An antibody against the C-terminal domain of Der

The target is a bacterial protein containing the KH-like domain found at the C-terminus of the GTPase Der.

Target sequence: MDTSPLNDLVERSVRKNPMARFQNRSMSISYATQTGIKPPTFIFFVPHAKGVHFSYERYLMNAIRSEFGFDKVPIKLIFRKKR

Starting antibody Fv: VH: QVQLKESGPGLVQPSQTLSLTCTVSGFSDTDDYINWVRQATGRGLEWMGGVADNGRTDYNSALKSRLTITRDTSKSQVFLKMHSLQSEDTATYYCARNRPLPGSPYSVMDAWGQGTTVTVSS VL: DIQMTQSPASLSASLGETVTIECRASEDIYSALAWYQQKPGKSPQLLIYNADTLETGVPSRFSGSGSGTQYSLKINSLQSEDVASYFCQHYFGLPYTFGGGTKLELK

A model of the two together, with the target as the first chain:
């Protein structure tokens, strides 16, 4: 799918529920893209991959399912460090 | 409906390794994140770390160098190992389950075990 | 790490009185705040989450309020079974941190 609807969703989701800091450093998602379809796989670029709490990952997963209709299918989220 | 119970030794020697087990029972439709929280007598509560149902762990940075949390989902058990015990590690140790809050990235500790008291002799 | 400062550390009140316990976060926690009750010799029990939402089974004489960095727990018409220690806790991110607790006693 196009990256623009995904990134719009991510921006809205983070604005609704801000990311907590990790080791006193700000967390954000600089961009996201889909890299796979079997299963649907999404990569999110963040300052620190370990700074994404398990429940925040679940929050993003549920937002993607609700917005794009991936109910009942496994989806995979990958958090990668952005330099 | 969900019940948690901690078990382990009551008395340990300094410099030894603490091993605790949290046994989780009851039915739940939600994925569980299990926390370890301790409370020294007359002191506040300290979150030690936790483990998700997929095995991902998080640790309090103050304890990370000597703390390992693992999980055996087939036996509904969570384990805590903490090395190099000292007298200030004397506390009651709790495990507690996170309940996800719908529509948010947050969870709350809605079920706690009864706690197990660990004394580190001086 | 977010520091939770709770006041008072101890409190004595009479049956039927209204008491208020304060909790301050060192930074905005976006109402990701829970209150716990710990009766003597027992484990903590969840009272309130999202700053103002009562957990199922909690009497309506308990209420929570606040936003940003300032939060309060109020107990109306104090009962004898309310003798306990009370803790606030943020869950905005990790590490989870707790207030230092408030020990409530009857006069």
């Amino acid at each position: 799918m196009d990256t623009s609807p995904l990134n719009d969703l991510v921006e809205r989701s983070v604005r609704k529920n801000p990311m907590a800091r990790f080791q006193n450093r700000s967390m954000s998602i600089s961009y996201a893209t889909q890299t796979g379809i079997k299963p649907p796989t999404f990569i999110f670029f963040v300052p620190h991959a370990k700074g994404v709490h398990f429940s925040y990952e679940r929050y993003l997963m549920n937002a993607i399912r609700s917005e794009f209709g991936f109910d009942k299918v496994p989806i995979k989220l990958i958090f990668r460090k952005k330099r | 409906q969900v019940q948690l119970k901690e078990s382990g030794p009551g008395l340990v020697q300094p410099s030894q390794t603490l091993s605790l087990t949290c046994t989780v029972s009851g039915f739940s439709d939600t994925d569980d994140y299990i926390n370890w929280v301790r409370q020294a007598t007359g002191r506040g509560l300290e979150w030690m770390g936790g483990v998700a149902d997929n095995g991902r762990t998080d640790y309090n940075s103050a304890l990370k160098s000597r703390l390992t949390i693992t999980r055996d989902t087939s036996k509904s058990q969570v384990f805590l190992k903490m090395h190099s015990l000292q007298s200030e590690d004397t506390a009651t140790y709790y495990c507690a389950r996170n309940r996800p809050l719908p529509g948010s990235p947050y969870s709350v500790m809605d079920a706690w075990g009864q706690g197990t008291t660990v004394t580190v002799s001086s | 790490d977010i520091q939770m400062t709770q006041s008072p550390a101890s409190l004595s009140a009479s049956l039927g009185e209204t008491v208020t316990i304060e909790c301050r976060a060192s930074e905005d926690i976006y109402s990701a705040l829970a209150w716990y009750q710990q009766k003597p010799g027992k484990s903590p029990q969840l009272l309130i989450y999202n700053a103002d939402t009562l957990e199922t089974g909690v009497p309506s004489r308990f209420s929570g309020s606040g936003s940003g960095t300032q939060y309060s727990l109020k107990i109306n018409s104090l009962q004898s079974e309310d003798v306990a220690s009370y803790f606030c806790q943020h869950y905005f991110g990790l590490p989870y941190t707790f207030g230092g607790g408030t020990k409530l006693e009857l006069k």

The site joins two stretches of helix and loop on the target, one from K16 to N24 and the other from K50 to Y59. At the outset, heavy P105 rests against target N17, Y56 and Y59, heavy Y33 and A52 meet target F54, and light F92 covers target P18, M19 and A20.

Numbering runs sequentially along each chain, and antibody residues are marked heavy or light. Nothing here is measured: every structure and every effect on binding is computed. Each candidate is compared with the parent sequence, the best design so far.

Is the heavy D53→F/S104→E/P105→L candidate worse at binding the target than the parent sequence?

Prediction: Yes, far worse. In the parent, heavy D53 and S104 only graze the target, while heavy P105 packs closely and its backbone hydrogen-bonds to target S55. The candidate cannot be placed reliably. Leucine may crowd the proline's niche, but any of the swaps could contribute.

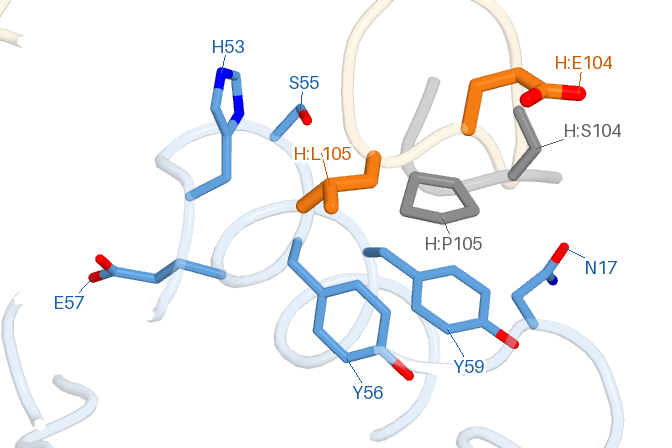
Heavy P105→L/S104→E laid onto the parent's pose near target N17, S55, Y56 and Y59, with old side chains gray, new ones orange and target residues blue. These views use one predicted model apiece and draw its polar contacts as dashes; the text goes by what most predictions agree on, which may be fewer bonds.

Does heavy A52→I/G103→D/S107→D damage the interface?

Prediction: No, it likely benefits binding. Heavy I52 offers target F54 a larger hydrophobic side chain, and heavy D107 forms a salt bridge with target R58 where serine had no steady partner. Heavy D103, like the glycine, only brushes target K16, N17 and Y59. Heavy R56 loses its hydrogen bond to the backbone of target V52. No single swap can claim the gain, and all three enter the parent sequence.

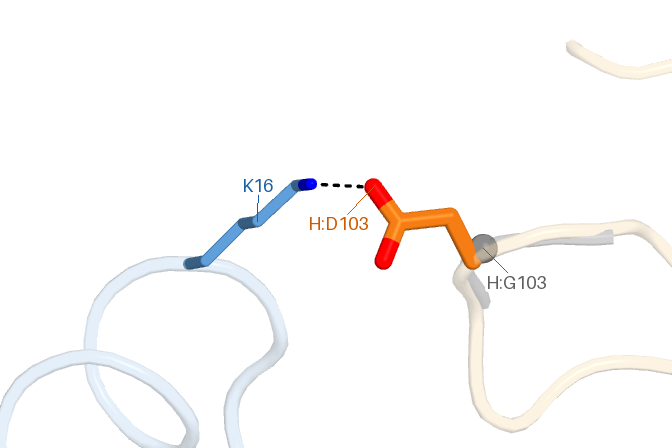
Heavy G103→D beside target K16.

Would the heavy D31→S/P105→S candidate bind more weakly than the parent sequence, or more strongly?

Prediction: Much more weakly, most likely. Heavy position 31 has no steady contact either way. Heavy S105 keeps the backbone bond to target S55 and the packing against Y56 and Y59, but loses N17. A polar hydroxyl may be a poor substitute for proline's rigid, nonpolar ring. Heavy R56 regains its bond to target V52, yet the parent stays.

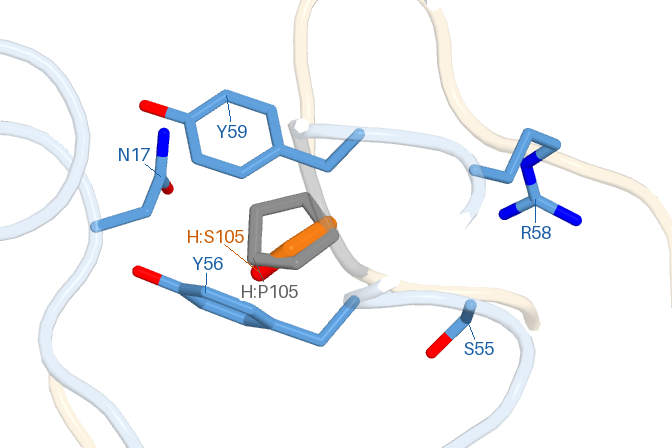
Heavy P105→S among target N17, S55, Y56, R58 and Y59.

Does heavy D107→S strengthen the antibody's hold on the target?

Prediction: No, binding stays roughly where it was. The salt bridge with target R58 gives way to a glancing contact at little apparent cost, perhaps because pairing charges barely repays removing their water. The earlier gain therefore probably owes more to heavy I52, D103 or both. The parent keeps heavy D107.

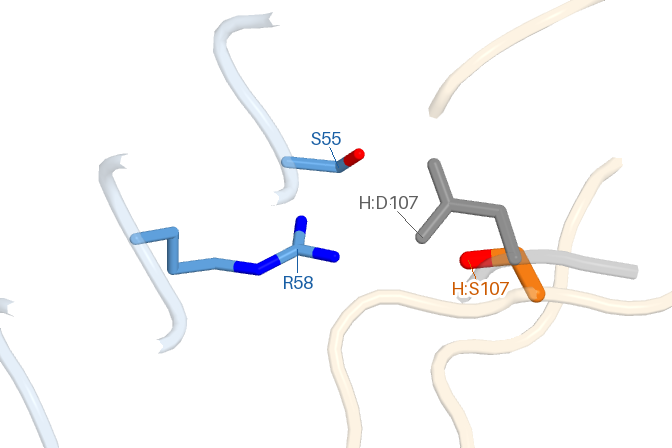
Heavy D107→S near target S55 and R58.

Consider heavy S104→G with light F92→A. Does this raise, lower or preserve binding?

Prediction: It lowers it sharply. Heavy position 104 is marginal before and after. Light F92, however, lies across target P18, M19 and A20, whereas alanine scarcely reaches A20. Losing that broad nonpolar contact is the likelier cause, and neither swap is kept.

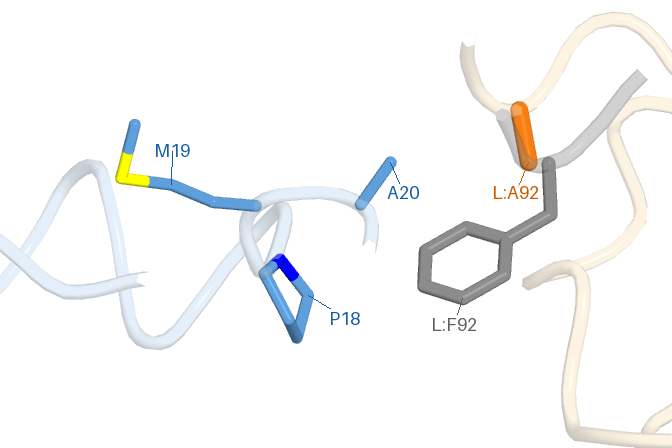
Light F92→A facing target P18, M19 and A20.

How would you characterise the effect of heavy D103→E/P105→A on binding?

Prediction: Neutral, with binding about unaltered. Heavy A105 retains proline's contacts, including target N17. The longer heavy E103 turns a faint touch into a salt bridge with target K16 and a backbone hydrogen bond to N17. Alanine may be an adequate stand-in, or glutamate may offset its cost. The parent is unchanged.

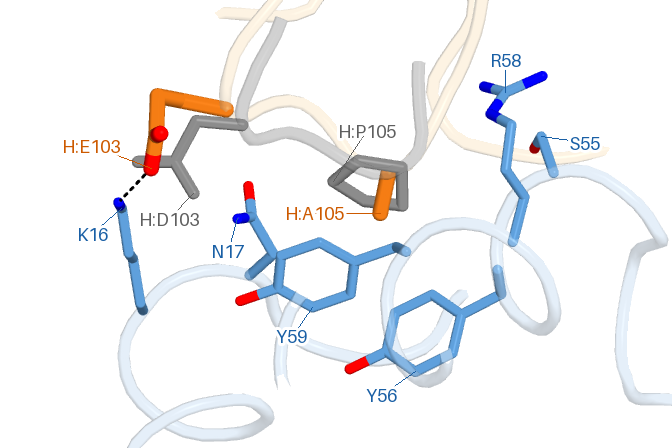
Heavy D103→E/P105→A with target K16, N17, S55, Y56 and Y59.

Is the light F92→I candidate worse at binding than the parent sequence?

Prediction: Yes, much worse. Isoleucine gives up the packing across target P18, M19 and A20 and just skims A20. This lone swap suggests that hydrophobicity is insufficient without the ring's reach and flat shape. Phenylalanine stays.

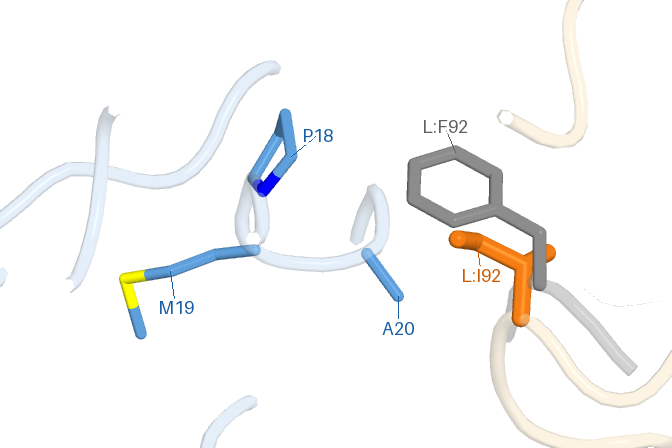
Light F92→I beside target P18, M19 and A20.

Can you tell whether heavy S104→L/P105→D with light F92→W damages the interface?

Prediction: Yes, binding likely suffers greatly. Two well-packed residues and the peripheral heavy S104 change together, and no dependable pose emerges to show new contacts. Burying aspartate against the target's tyrosines could be costly, as could the added bulk elsewhere. The candidate is dropped.

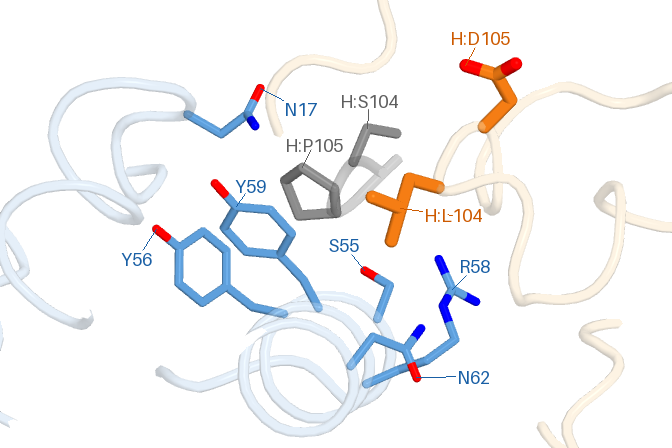
Heavy S104→L/P105→D laid onto the parent's pose near target N17, Y56, R58 and Y59.

Would heavy D58→Q/P105→E make binding weaker or stronger?

Prediction: Far weaker, most likely. In the parent, heavy D58 hardly meets target H53, so suspicion falls on putting a long, charged side chain in place of heavy P105. Without a trustworthy pose, that remains an inference. The parent stands.

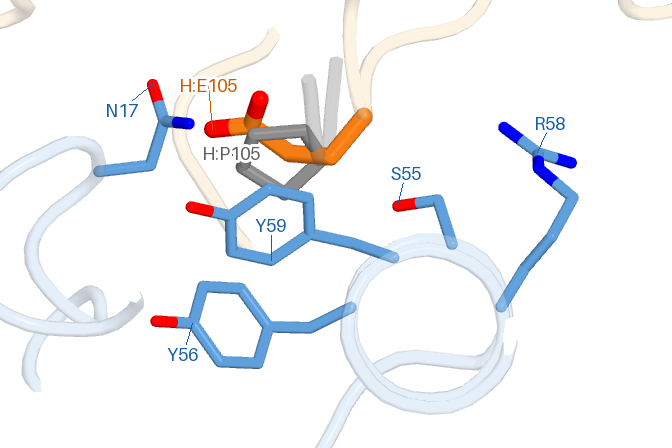
Heavy P105→E with target N17, S55, Y56, R58 and Y59.

Does heavy I52→Y strengthen the hold on the target?

Prediction: No, binding gets weaker. Tyrosine still packs against target F54 and adds a hydrogen bond to H53, so the contacts do not explain the loss. Its ring may fit less comfortably than isoleucine, which is retained.

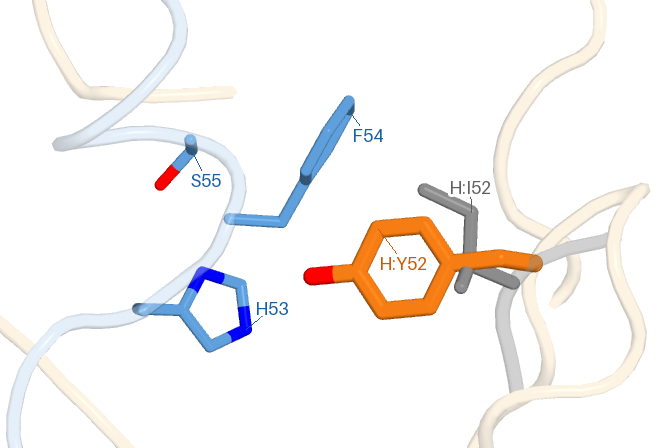
Heavy I52→Y beside target H53, F54 and S55.

Consider heavy P105→N. Does it raise, lower or preserve binding?

Prediction: It lowers it greatly. Like serine, asparagine keeps the contacts with target S55, Y56 and Y59 but loses N17, while heavy R56 again bonds to target V52. With no accompanying swap, this supports the idea that the niche prefers a compact, nonpolar residue. Proline stays.

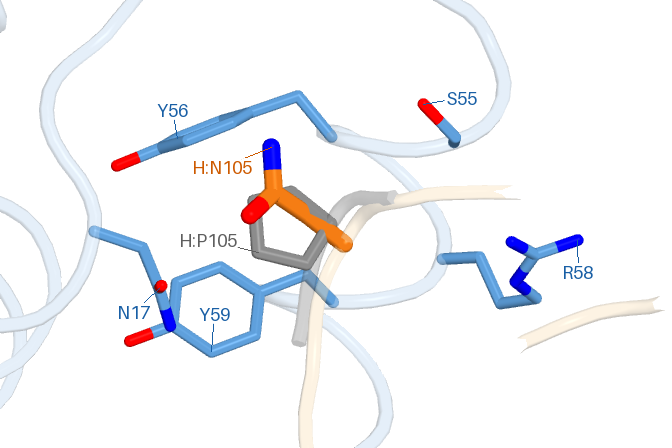
Heavy P105→N among target N17, S55, Y56, R58 and Y59.

What is the effect of heavy R56→K/N98→D on binding?

Prediction: Favourable, as binding improves. Heavy R56 only brushes target V52, H53, F54 and E57, and neither new residue has a steady target contact. Elsewhere, heavy Y33 gains packing against target H53, the heavy D103 backbone hydrogen-bonds to target N17, and heavy Y106 bonds to the backbone of target P18. The benefit seems indirect, perhaps from the loops settling differently. Both swaps are carried forward.

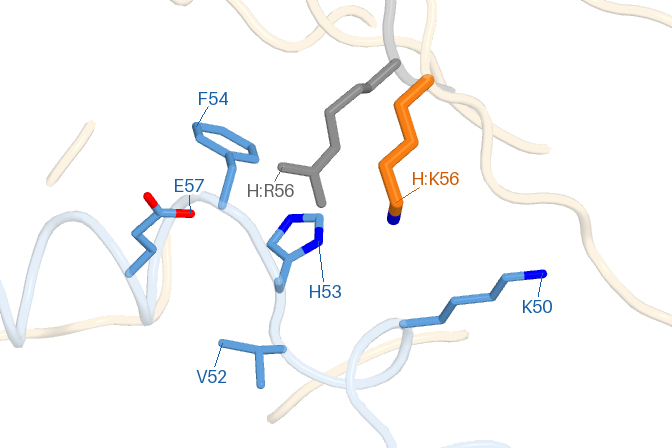
Heavy R56→K near target K50, V52, H53, F54 and E57.

Is the light A32→V candidate worse at binding than the parent sequence?

Prediction: No, it is better. Neither alanine nor valine steadily touches the target. Heavy Y106, though, gains packing against target N17 while losing its packing against A20 and Y56 and its bond to the A20 backbone. Valine may reposition that loop from within the antibody, although this exchange does not clearly explain the gain. It joins the parent sequence.

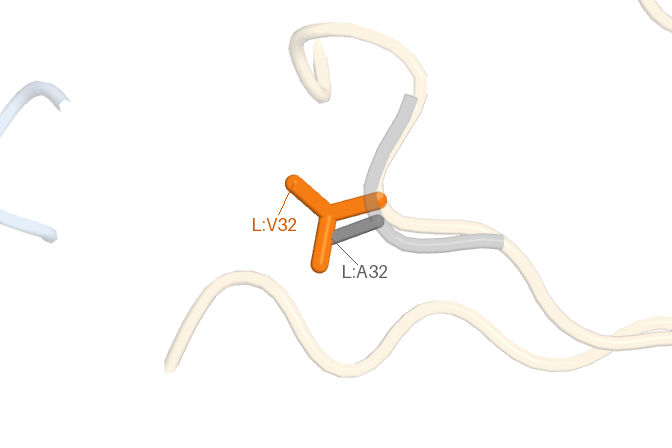
Light A32→V, with no target residue close enough to be drawn.

Does heavy D107→S with light F92→Y damage the interface?

Prediction: Yes, binding likely suffers badly. Heavy S107 trades the salt bridge with target R58 for a hydrogen bond. Light Y92 keeps the ring's packing and adds a bond to the backbone of target M19. Meanwhile, light L94 replaces heavy Y33 against target H53, and heavy S104 loses a backbone bond to target R58. Since heavy D107→S was neutral in an earlier parent, the tyrosine hydroxyl is suspect, but this pair cannot settle the cause. Neither is kept.

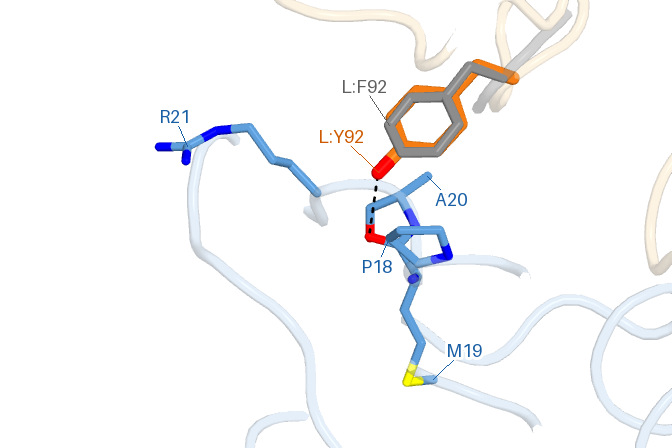
Light F92→Y beside target P18, M19, A20 and R21.

Would the light Y30→F candidate bind more weakly or more strongly?

Prediction: Probably neither; the two are roughly equal. Both rings lie against target P18, suggesting that the hydroxyl adds little. The parent keeps tyrosine.

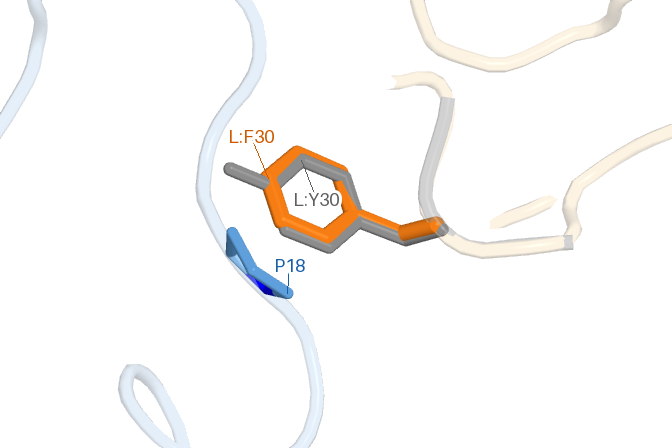
Light Y30→F beside target P18.

The best design overall carries heavy A52→I/R56→K/N98→D/G103→D/S107→D and light A32→V. It is predicted to bind far better than the start, with a confidently modelled interface.

Final sequence: VH: QVQLKESGPGLVQPSQTLSLTCTVSGFSDTDDYINWVRQATGRGLEWMGGVIDNGKTDYNSALKSRLTITRDTSKSQVFLKMHSLQSEDTATYYCARDRPLPDSPYDVMDAWGQGTTVTVSS VL: DIQMTQSPASLSASLGETVTIECRASEDIYSVLAWYQQKPGKSPQLLIYNADTLETGVPSRFSGSGSGTQYSLKINSLQSEDVASYFCQHYFGLPYTFGGGTKLELK

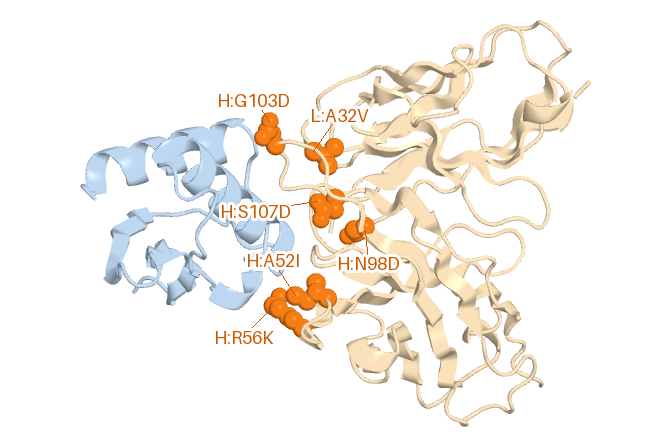
The final complex, with the target pale blue, the antibody pale orange and side chains that differ from the start as orange spheres.

So what does this target want from a binder? The predictions favour a compact, nonpolar residue at heavy 105 against target N17, Y56 and Y59: proline, or alanine when accompanied by heavy E103. They favour phenylalanine at light 92 across target P18 to A20, with either tyrosine or phenylalanine at light 30. Target F54 is well served by heavy Y33 and I52, while the salt bridge from heavy D107 to target R58 appears dispensable where tested alone. Supporting positions matter too, with heavy K56 and D98 favoured together, and valine at light 32.

The predictions argue against polar, charged or bulky residues at heavy 105, tyrosine at heavy 52, and replacing light F92, since every candidate that does so fares poorly, even with another aromatic ring. An added hydrogen bond is no assurance of better predicted binding here, so preserve the close nonpolar fit first.